A protein surface that mixes aromatic rings, charged side chains and stretches of backbone poses a problem of fit: a partner must cover the rings while compensating the polar groups for the water they lose. The site considered here, on a DUF7668 domain-containing protein from Sphingomonadales, spread that problem across helices, strands and loops. The binder was a nanobody of 118 residues.

Target sequence: MLQKDDAEHSVPQPLRSTFRQIAEAFVVGDYQLREHPIDGVKPIGADTARWIAESISAYGDELSTLNEQTWERSVYRWMDGHWLALVDLTTRAEPVSDLALHLKLYECGDVEVYGVFVP

Starting nanobody: QVQLVESGGGLVQAGGSLRLSCAASGFTLNDDQSAWFRRAPGKEREFVAAISGSGDGTFYTDSVKGRFTISRDHAKNTVSLQMNSLRPEDTAVYYCATRDVELFTEYWGQGTRVTVSA

Predicted complex (target, then binder):
């Protein structure tokens, strides 16, 4: 159960599996989640998928499956109607990179990828 | 009201230049990532260029690299696209988009038409 307060919280174990699957889809270039649908995760629209792909490409290092170290910094927070979650992606050179996966988490249990951003 | 307004489109001959501008009103483009997309007649909308929230990262689709430059002006609260060496295949409606990483809000402008004649 996700907390509805103003604090940041660690990502719970069930969501970590889901977020890993999203990262693994991106590793194989499925930025729309159409070829590898993930239970409880909305497909990603073409515009958003292209933006994600370009952000990852410009970062200049290859994505890999999420390193367990990412969960030490990964957080979720209530945003008045949904939660946001932030997960730092793993690249070949960096177990915890500056590429951050941003997700919306809905009360119904659905997960929506908002984007991948670098500060 | 929060909105993005594009300007600077028009008719230009091949080889010419245009500068598109995207002005944000009702919010500040601080840490937002901004992008330009375009839609040519009869085609799907495609990514053109993006600039990171810090302004240090710029991203371009291959067909515009070396010809287009995205930039940000914090004082004017604008994102611009300098388009040089224009080709007829650059003809499209150009859309500005921004994504607020804190509020998870995405907003799009109405578009500005660019026509490049042979």
């Amino acid at each position: 159960m996700l907390q509805k307060d103003d604090a940041e919280h660690s990502v719970p174990q069930p969501l970590r599996s889901t977020f890993r699957q999203i990262a693994e889809a991106f590793v194989v270039g499925d930025y729309q989640l159409r070829e590898h649908p993930i239970d409880g995760v909305k497909p990603i629209g073409a515009d958003t998928a292209r933006w994600i792909a370009e952000s990852i490409s410009a970062y200049g290092d290859e994505l890999s499956t999420l390193n367990e170290q990412t969960w030490e910094r990964s957080v979720y927070r209530w945003m008045d109607g949904h939660w946001l979650a932030l997960v730092d992606l793993t690249t070949r050179a960096e177990p915890v990179s500056d590429l951050a996966l941003h997700l919306k988490l809905y009360e119904c249990g659905d997960v929506e990828v908002y984007g991948v951003f670098v500060p | 009201q929060v909105q993005l307004v594009e300007s600077g489109g028009g008719l230009v001959q091949a080889g010419g230049s245009l500068r598109l501008s995207c002005a944000a009103s009702g919010f500040t483009l601080n840490d937002d990532q901004s992008a330009w997309f375009r839609r040519a007649p009869g085609k799907e909308r495609e990514f053109v260029a993006a600039i990171s929230g810090s302004g240090d990262g710029t991203f371009y689709t291959d067909s515009v690299k070396g010809r287009f430059t995205i930039s940000r002006d914090h004082a004017k609260n604008t994102v611009s696209l300098q388009m040089n060496s224009l080709r007829p295949e650059d003809t499209a409606v150009y859309y500005c988009a921004t994504r607020d990483v804190e509020l998870f809000t995405e907003y799009w402008g109405q578009g500005t038409r660019v026509t490049v004649s042979a």

Every structure was computed, and every outcome rested on a predicted interface rather than a measurement. Numbering is sequential along each chain, and all replacements were in the binder. The starting design had no reliable modelled position on the target.

When Gln33Met in CDR1 and Asp100Ile and Thr105Leu in CDR3 were put into the binder, predicted affinity fell. All three exchanged polar side chains for hydrophobic ones. Neither design could be placed with confidence, so no contacts explained the decline, and the starting design was kept.

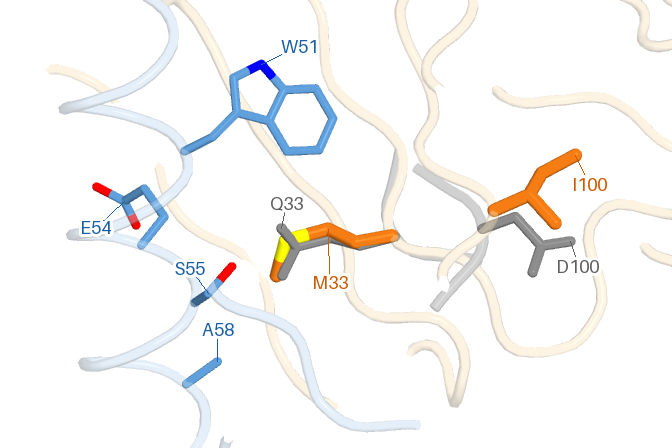
Gln33Met and Asp100Ile near target Trp51, Glu54, Ser55 and Ala58, with the old binder laid onto the new pose, old side chains gray, new ones orange and target residues blue. The close-ups each come from a single predicted structure, whose polar contacts are dashed; the discussion ignores those that don't recur across predictions.

The predicted change in binding for Ser52Glu in CDR2 with Leu103Ile and Phe104Gly in CDR3 was a large increase. A defined complex appeared, in which Glu52 hydrogen-bonded to the backbone of target Val118 and Ile103 brushed target Met79, His82 and Leu84. The backbone of Gly104 formed a hydrogen bond to target Lys104. Losing the phenyl ring may have let CDR3 bend or approach closely enough to make that bond, although no replacement was tested alone. This became the best design so far.

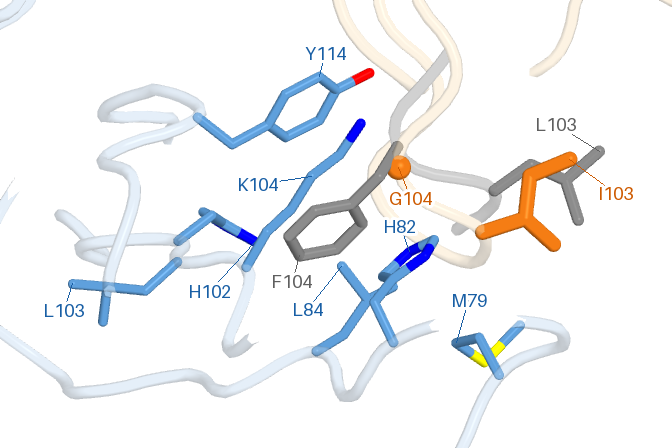
Phe104Gly and Leu103Ile beside target Met79, His82, Leu84 and Lys104.

In terms of binding the target, Ala50Val, Ile103Val and Gly104Ile were predicted to make the binder far inferior to the best design so far. Ala50, in CDR2, had grazed target Trp51, and Gly104 had bonded to target Lys104, but the variant had no dependable pose. Branched side chains may have crowded these small positions.

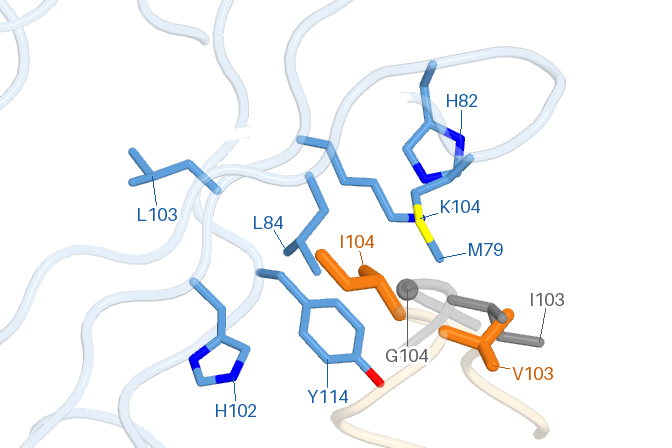
Gly104Ile and Ile103Val with target Met79, His82, Leu84 and Lys104.

Modelled binding by the Arg99Trp, Ile103Met and Thr105Val variant trailed far behind that of the best design so far. In CDR3, Arg99 had lain against target Trp51, Tyr114 and Phe117 and hydrogen-bonded to the Tyr114 backbone, while the backbone of Thr105 had bonded to the same tyrosine. No clear arrangement survived. A rigid indole was plausibly a poor substitute for a flexible chain with a cationic tip.

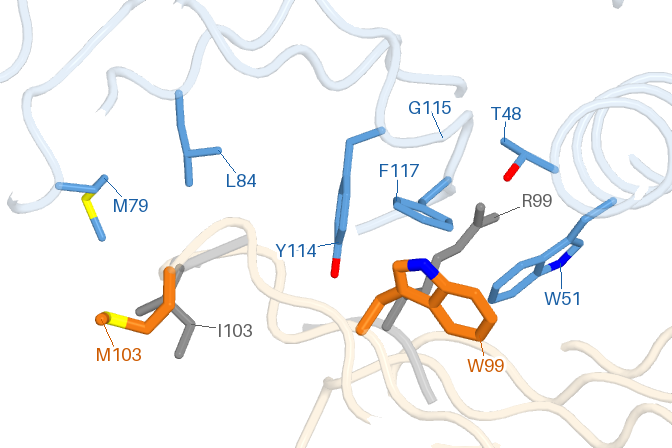
Arg99Trp and Ile103Met among target Trp51, Met79, Tyr114 and Phe117.

When Glu52Leu, Phe59His and Gly104Phe were introduced, computed affinity dropped steeply and the binder's placement became uncertain. Leucine could not reproduce the side-chain hydrogen bond from Glu52 to target Val118. Histidine offered a smaller, more polar ring where Phe59, in CDR2, had covered the target helix at Glu54, Ser55 and Ala58, and position 104 regained its original bulk.

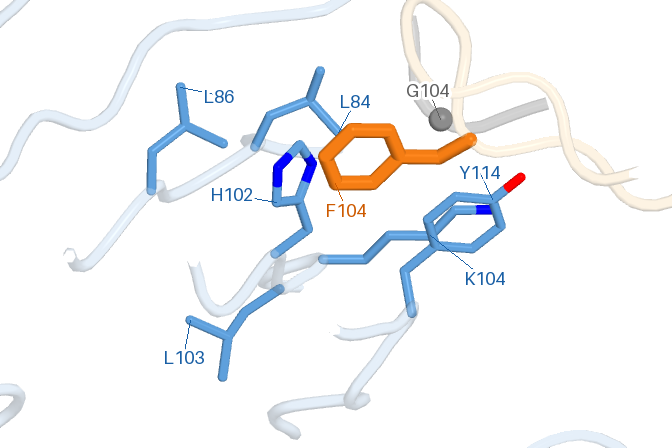
Gly104Phe near target Leu84, His102, Lys104 and Tyr114.

For Ala35Leu, Arg99Trp and Gly104Trp, the expected change in binding was a large decrease. Ala35, in CDR1, and Arg99 had both rested against target Trp51, and Gly104 had reached target Lys104 through its backbone. With all three enlarged, no convincing complex formed, perhaps for lack of room.

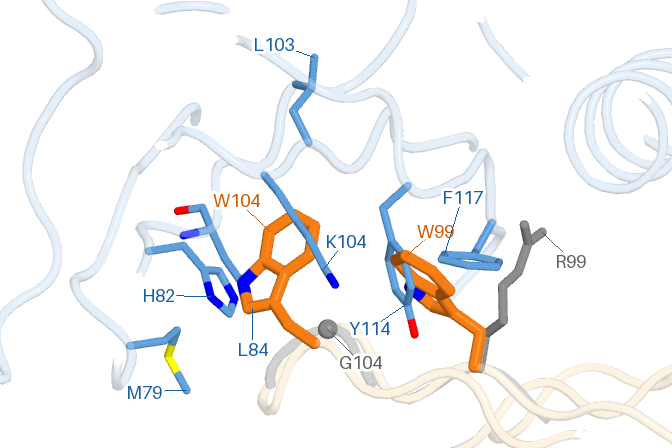
Gly104Trp and Arg99Trp, laid onto the earlier pose, with target Leu84, Lys104, Tyr114 and Phe117.

As a partner for the target, the binder carrying Gln33Asp, Glu52Ser and Gly104Phe was predicted to be much poorer than the best design so far. Gln33 had hydrogen-bonded to target Trp51 and Ser55 and packed against Trp51 and Phe117; the variant could not be placed reliably. Since positions 52 and 104 had reverted to their starting residues, Ile103 was apparently insufficient to hold the pose in this setting.

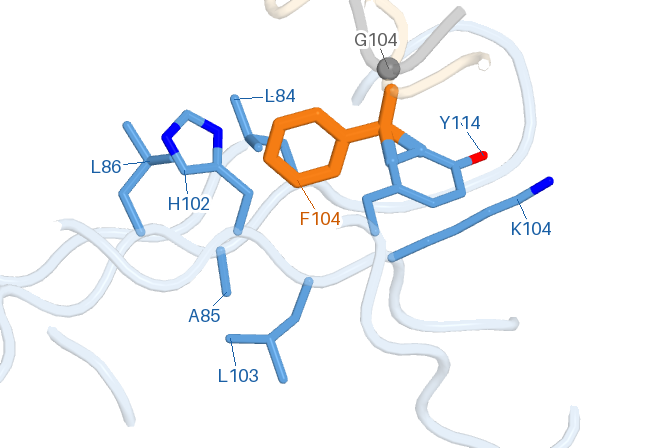
Gly104Phe alongside target Leu84, Ala85, Leu86 and Lys104.

Predicted binding by the Ala35Ile, Ala97Lys and Gly104Tyr variant fell far short of that of the best design so far. Both alanines had set their methyl groups against target Trp51. A branched chain and a long charged one may have filled the space the indole needed, but the tyrosine at 104 could equally have explained the loss of a defined pose.

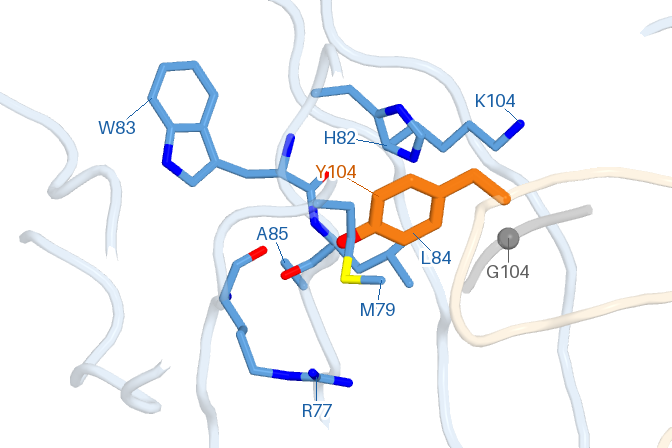
Gly104Tyr, superimposed on the earlier pose, near target Arg77, Met79, His82 and Leu84.

When the binder received Gln33Ser, Glu52Arg and Arg99Lys, its modelled affinity fell sharply. Serine shortened the side chain that had reached target Trp51 and Ser55, arginine reversed the charge beside target Val118, and lysine kept a positive charge at 99. With no trustworthy structure for the variant, their separate effects could not be told apart.

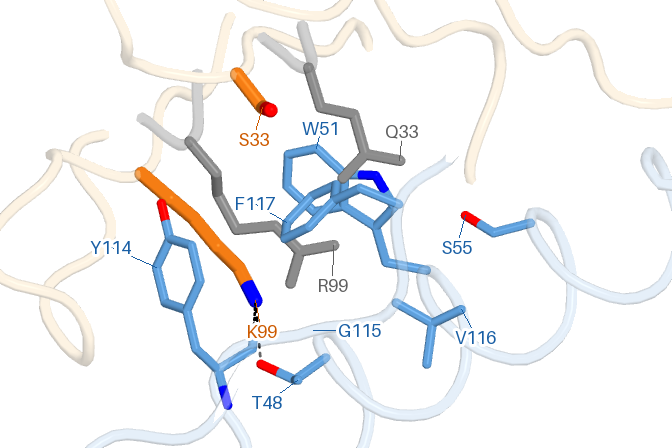
Arg99Lys and Gln33Ser with target Thr48, Trp51, Ser55 and Tyr114.

The computed effect of Glu52Tyr, Ser54Leu and Glu102Leu was a large decrease in binding. Glu52 and Ser54 had met the target's terminal Val118 and Pro119, respectively, and Glu102 had skimmed target Arg77, Met79 and Leu84. Making these peripheral positions more hydrophobic left no settled pose, which suggested that polar groups suited the rim better.

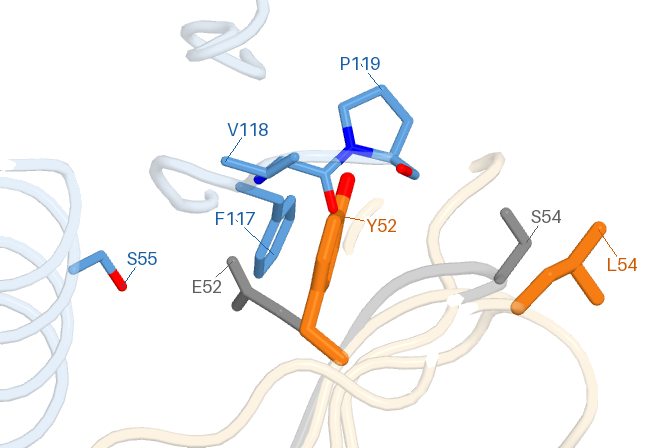
Glu52Tyr and Ser54Leu, laid onto the earlier pose, beside target Phe117, Val118 and Pro119.

In predicted binding, Gln33Leu, Ser54Thr and Thr105Ala left the binder far below the best design so far, and its position was unresolved. Leucine was close to glutamine in size but lacked its polar end, which had faced target Trp51 and Ser55. Thr105 had bonded to target Tyr114 through backbone atoms that alanine also has, so any harm there was probably indirect.

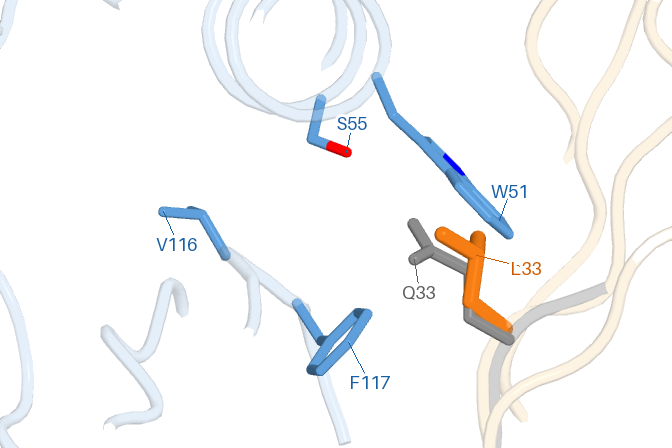
Gln33Leu, overlaid on the earlier pose, with target Trp51, Ser55, Val116 and Phe117.

Binding by the Ala35Leu, Glu52Asp and Phe59His variant was expected to lag far behind that of the best design so far. Aspartate preserved the charge at 52 but shortened the reach toward target Val118. The other replacements altered residues that had packed against the target helix from Trp51 to Ala58. No reliable complex remained to show which mattered most.

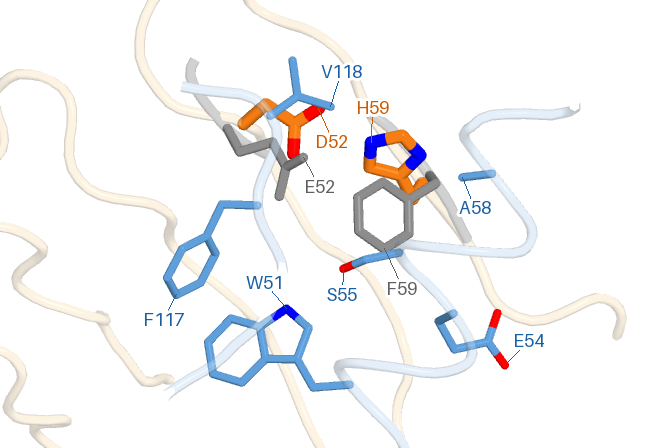
Phe59His and Glu52Asp, laid onto the earlier pose, near target Glu54, Ser55, Ala58 and Val118.

When Gln33Val, Asp100Val and Glu106Leu were put in, predicted affinity declined greatly. The backbone of Asp100 had hydrogen-bonded to target Tyr114, which Glu106 had lightly touched. The variant had no definite pose. Removing two CDR3 carboxylates may have changed the loop's shape or solvation, while valine stripped position 33 of its polarity.

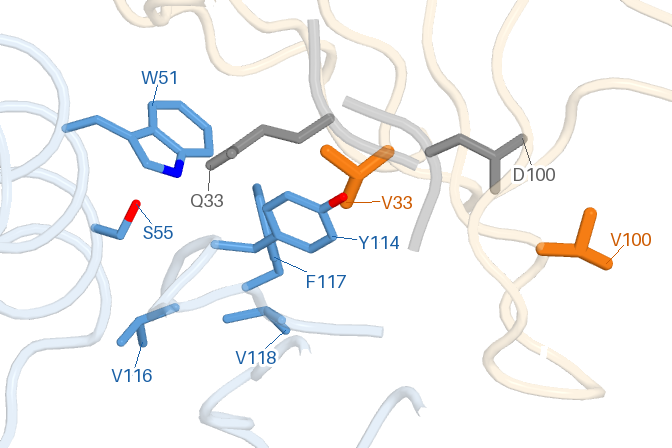
Gln33Val and Asp100Val among target Trp51, Ser55, Tyr114 and Phe117.

The modelled change in binding for Ser34Arg, Phe59Ser and Asp100Ser was a large decrease, although the complex stayed well defined. Arg34 only grazed target Trp51, as serine had, and Ser100 kept the backbone bond to target Tyr114. Ser59 still met target Glu54 but lost the ring's contacts with Ser55 and Ala58. Elsewhere, Glu52 lost its bond to target Val118, binder Ser54 gained one to the backbone of target Pro119, and Arg99 came against target Thr48. Reduced coverage of the helix was the most visible explanation, though not an isolated one.

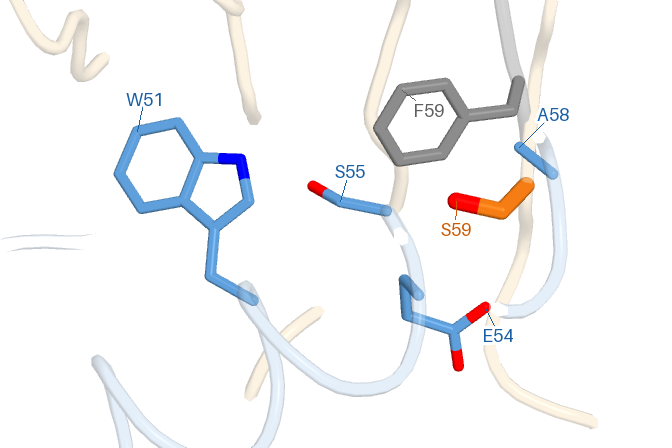
Phe59Ser facing target Trp51, Glu54, Ser55 and Ala58.

For binding the target, Ser34Lys, Ala35Trp and Arg99Gly were computed to make the binder much inferior to the best design so far. All three original residues had touched target Trp51, and the variant found no secure position. Glycine removed the entire side chain that had also spanned target Tyr114 and Phe117, while tryptophan at 35 probably crowded the helix.

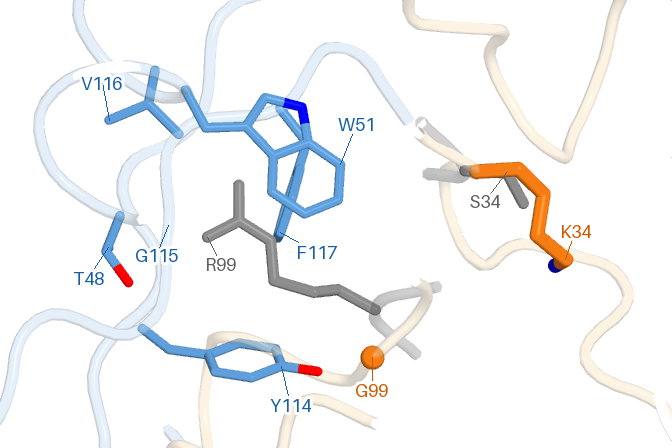
Arg99Gly and Ser34Lys, superimposed on the earlier pose, with target Thr48, Trp51, Tyr114 and Phe117.

Predicted binding by the Ser54Thr, Arg99Tyr and Gly104Arg variant trailed that of the best design so far by a wide margin, and the pose again became uncertain. Tyrosine removed the positive charge from among the target's aromatic rings, and arginine added a long chain where glycine had approached target Lys104. Aliphatic, aromatic and charged replacements of Gly104 had now all accompanied large losses, always alongside other changes.

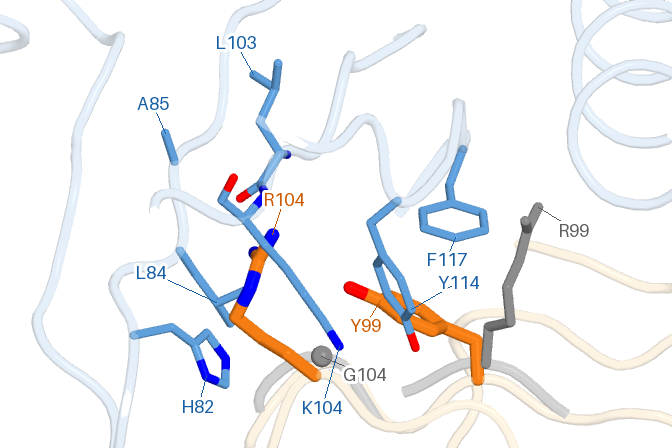
Arg99Tyr and Gly104Arg, laid onto the earlier pose, near target Leu84, Lys104, Tyr114 and Phe117.

When Gln33Asp, Arg99Lys and Val101Glu were put into the binder, predicted affinity rose greatly. Lys99 kept arginine's packing against target Trp51, Tyr114 and Phe117 and its bond to the Tyr114 backbone, and it added a hydrogen bond to target Thr48. Glu101 retained valine's contact with target Phe117 and extended to target His102. Asp33 packed only against Phe117, giving up glutamine's hydrogen bonds. In CDR2, the bond from Glu52 to target Val118 gave way to one from Ser54 to the backbone of target Pro119, while in CDR3 Ala97 no longer packed against target Trp51.

This became the best design so far. Lysine's methylene chain and ammonium tip seemed well suited to a patch of rings bordered by oxygen atoms. Yet Asp33 and Lys99 had each appeared in a variant that fared badly, so a poor combination had not ruled out its members. Nor could Glu101 take sole credit, since it was never tried alone.

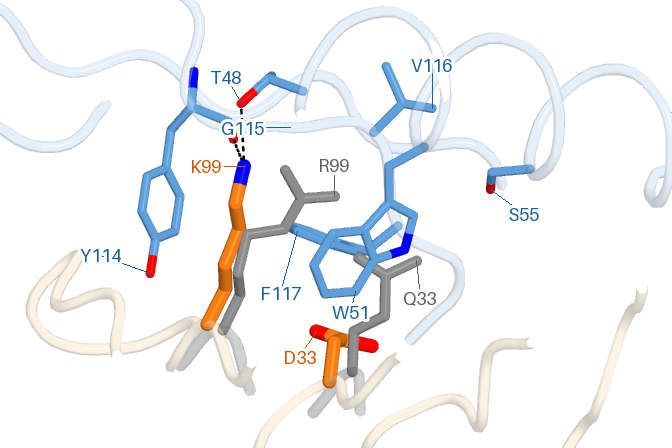
Arg99Lys and Gln33Asp with target Thr48, Trp51, Ser55, Tyr114 and Phe117.

The expected change in binding for Asp31Asn in CDR1 with Gly55Arg and Gly57Ser in CDR2 was a large decrease from this new best design. None of the original residues had touched the target consistently, so lost contacts did not explain why the pose became unreliable. The glycines may have allowed a CDR2 turn that other residues adopt less easily.

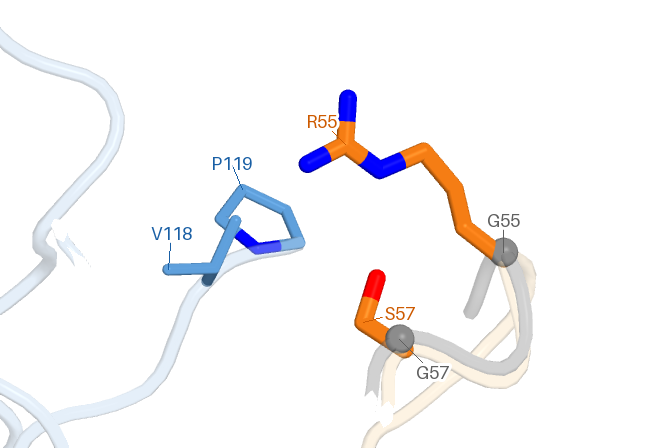
Gly55Arg and Gly57Ser, overlaid on the earlier pose, with target Val118 and Pro119.

In terms of modelled binding, Ala35Leu, Glu102Tyr and Glu106Ile made the binder far inferior to the best design so far. The nanobody adopted a different pose, with Leu35 still against target Trp51. Tyr102 had no steady partner where glutamate had skimmed target Arg77, Met79 and Leu84. Position 106, formerly at the edge of target Tyr114, now packed against target Asp47 and Trp51 and bonded to Asp47 through its backbone. These new contacts apparently did not compensate for the rearrangement, and the variant was set aside.

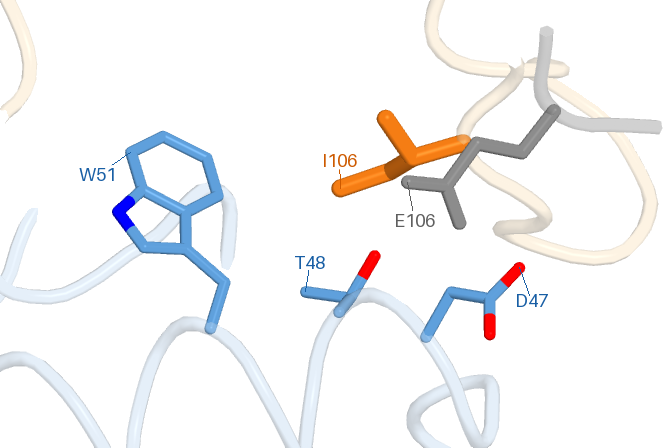
Glu106Ile, with the old binder laid onto the new pose, beside target Asp47, Thr48 and Trp51.

The best design overall combined Ser52Glu, Leu103Ile and Phe104Gly with Gln33Asp, Arg99Lys and Val101Glu. It had a confidently modelled interface and was predicted to bind far better than the starting nanobody.

Final sequence: QVQLVESGGGLVQAGGSLRLSCAASGFTLNDDDSAWFRRAPGKEREFVAAIEGSGDGTFYTDSVKGRFTISRDHAKNTVSLQMNSLRPEDTAVYYCATKDEEIGTEYWGQGTRVTVSA

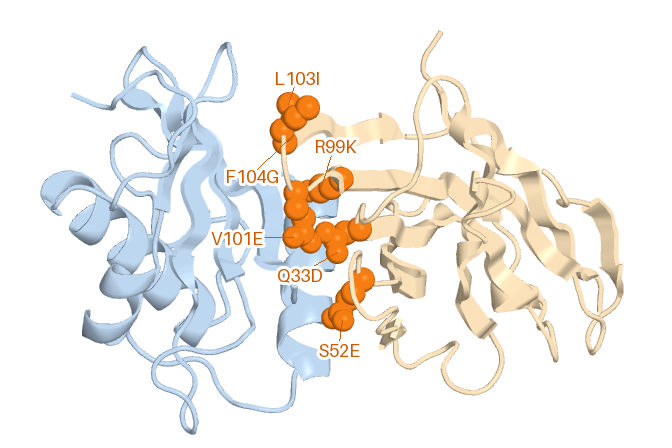
The whole final complex, with the target pale blue, the binder pale orange and the side chains that differ from the start as orange spheres.

The predictions favored a binder that surrounded target Trp51 and laid its CDR3 backbone against the target's strands. At the center they favored a long, flexible, cationic residue at 99, lysine in the best design, reaching target Trp51, Tyr114 and Phe117. Asp33 and Glu101 also packed against Phe117, while a small Ala35 met Trp51 and an aromatic Phe59 covered the adjoining helix. The backbones of binder residues 100 and 105 bonded to target Tyr114, that of 103 to target His82, and that of 104 to target Lys104. Loop shape therefore seemed as important as side-chain chemistry, with glycine favored at 104 and Ile103 resting on target Met79.

Framework residues, never varied, completed the grip on the helix. Binder Phe37 and Phe47 packed against target Trp51, Trp108 lay against target Asp47, and Thr61 bonded to target Glu54. Binder Glu44 and Arg45 formed salt bridges with target Arg50 and Asp47, respectively. At the target's C terminus, the favored binder residues were the polar Glu52 and Ser54.

The predictions disfavored combinations that enlarged binder positions 35 or 104, put an aromatic residue or glycine at 99, shrank Phe59, replaced the CDR2 glycines at 55 and 57, or exchanged polar interface residues for hydrophobic ones. Because every variant carried three replacements, these preferences were inferences, firmest where the pattern recurred, as it did at positions 35, 99 and 104.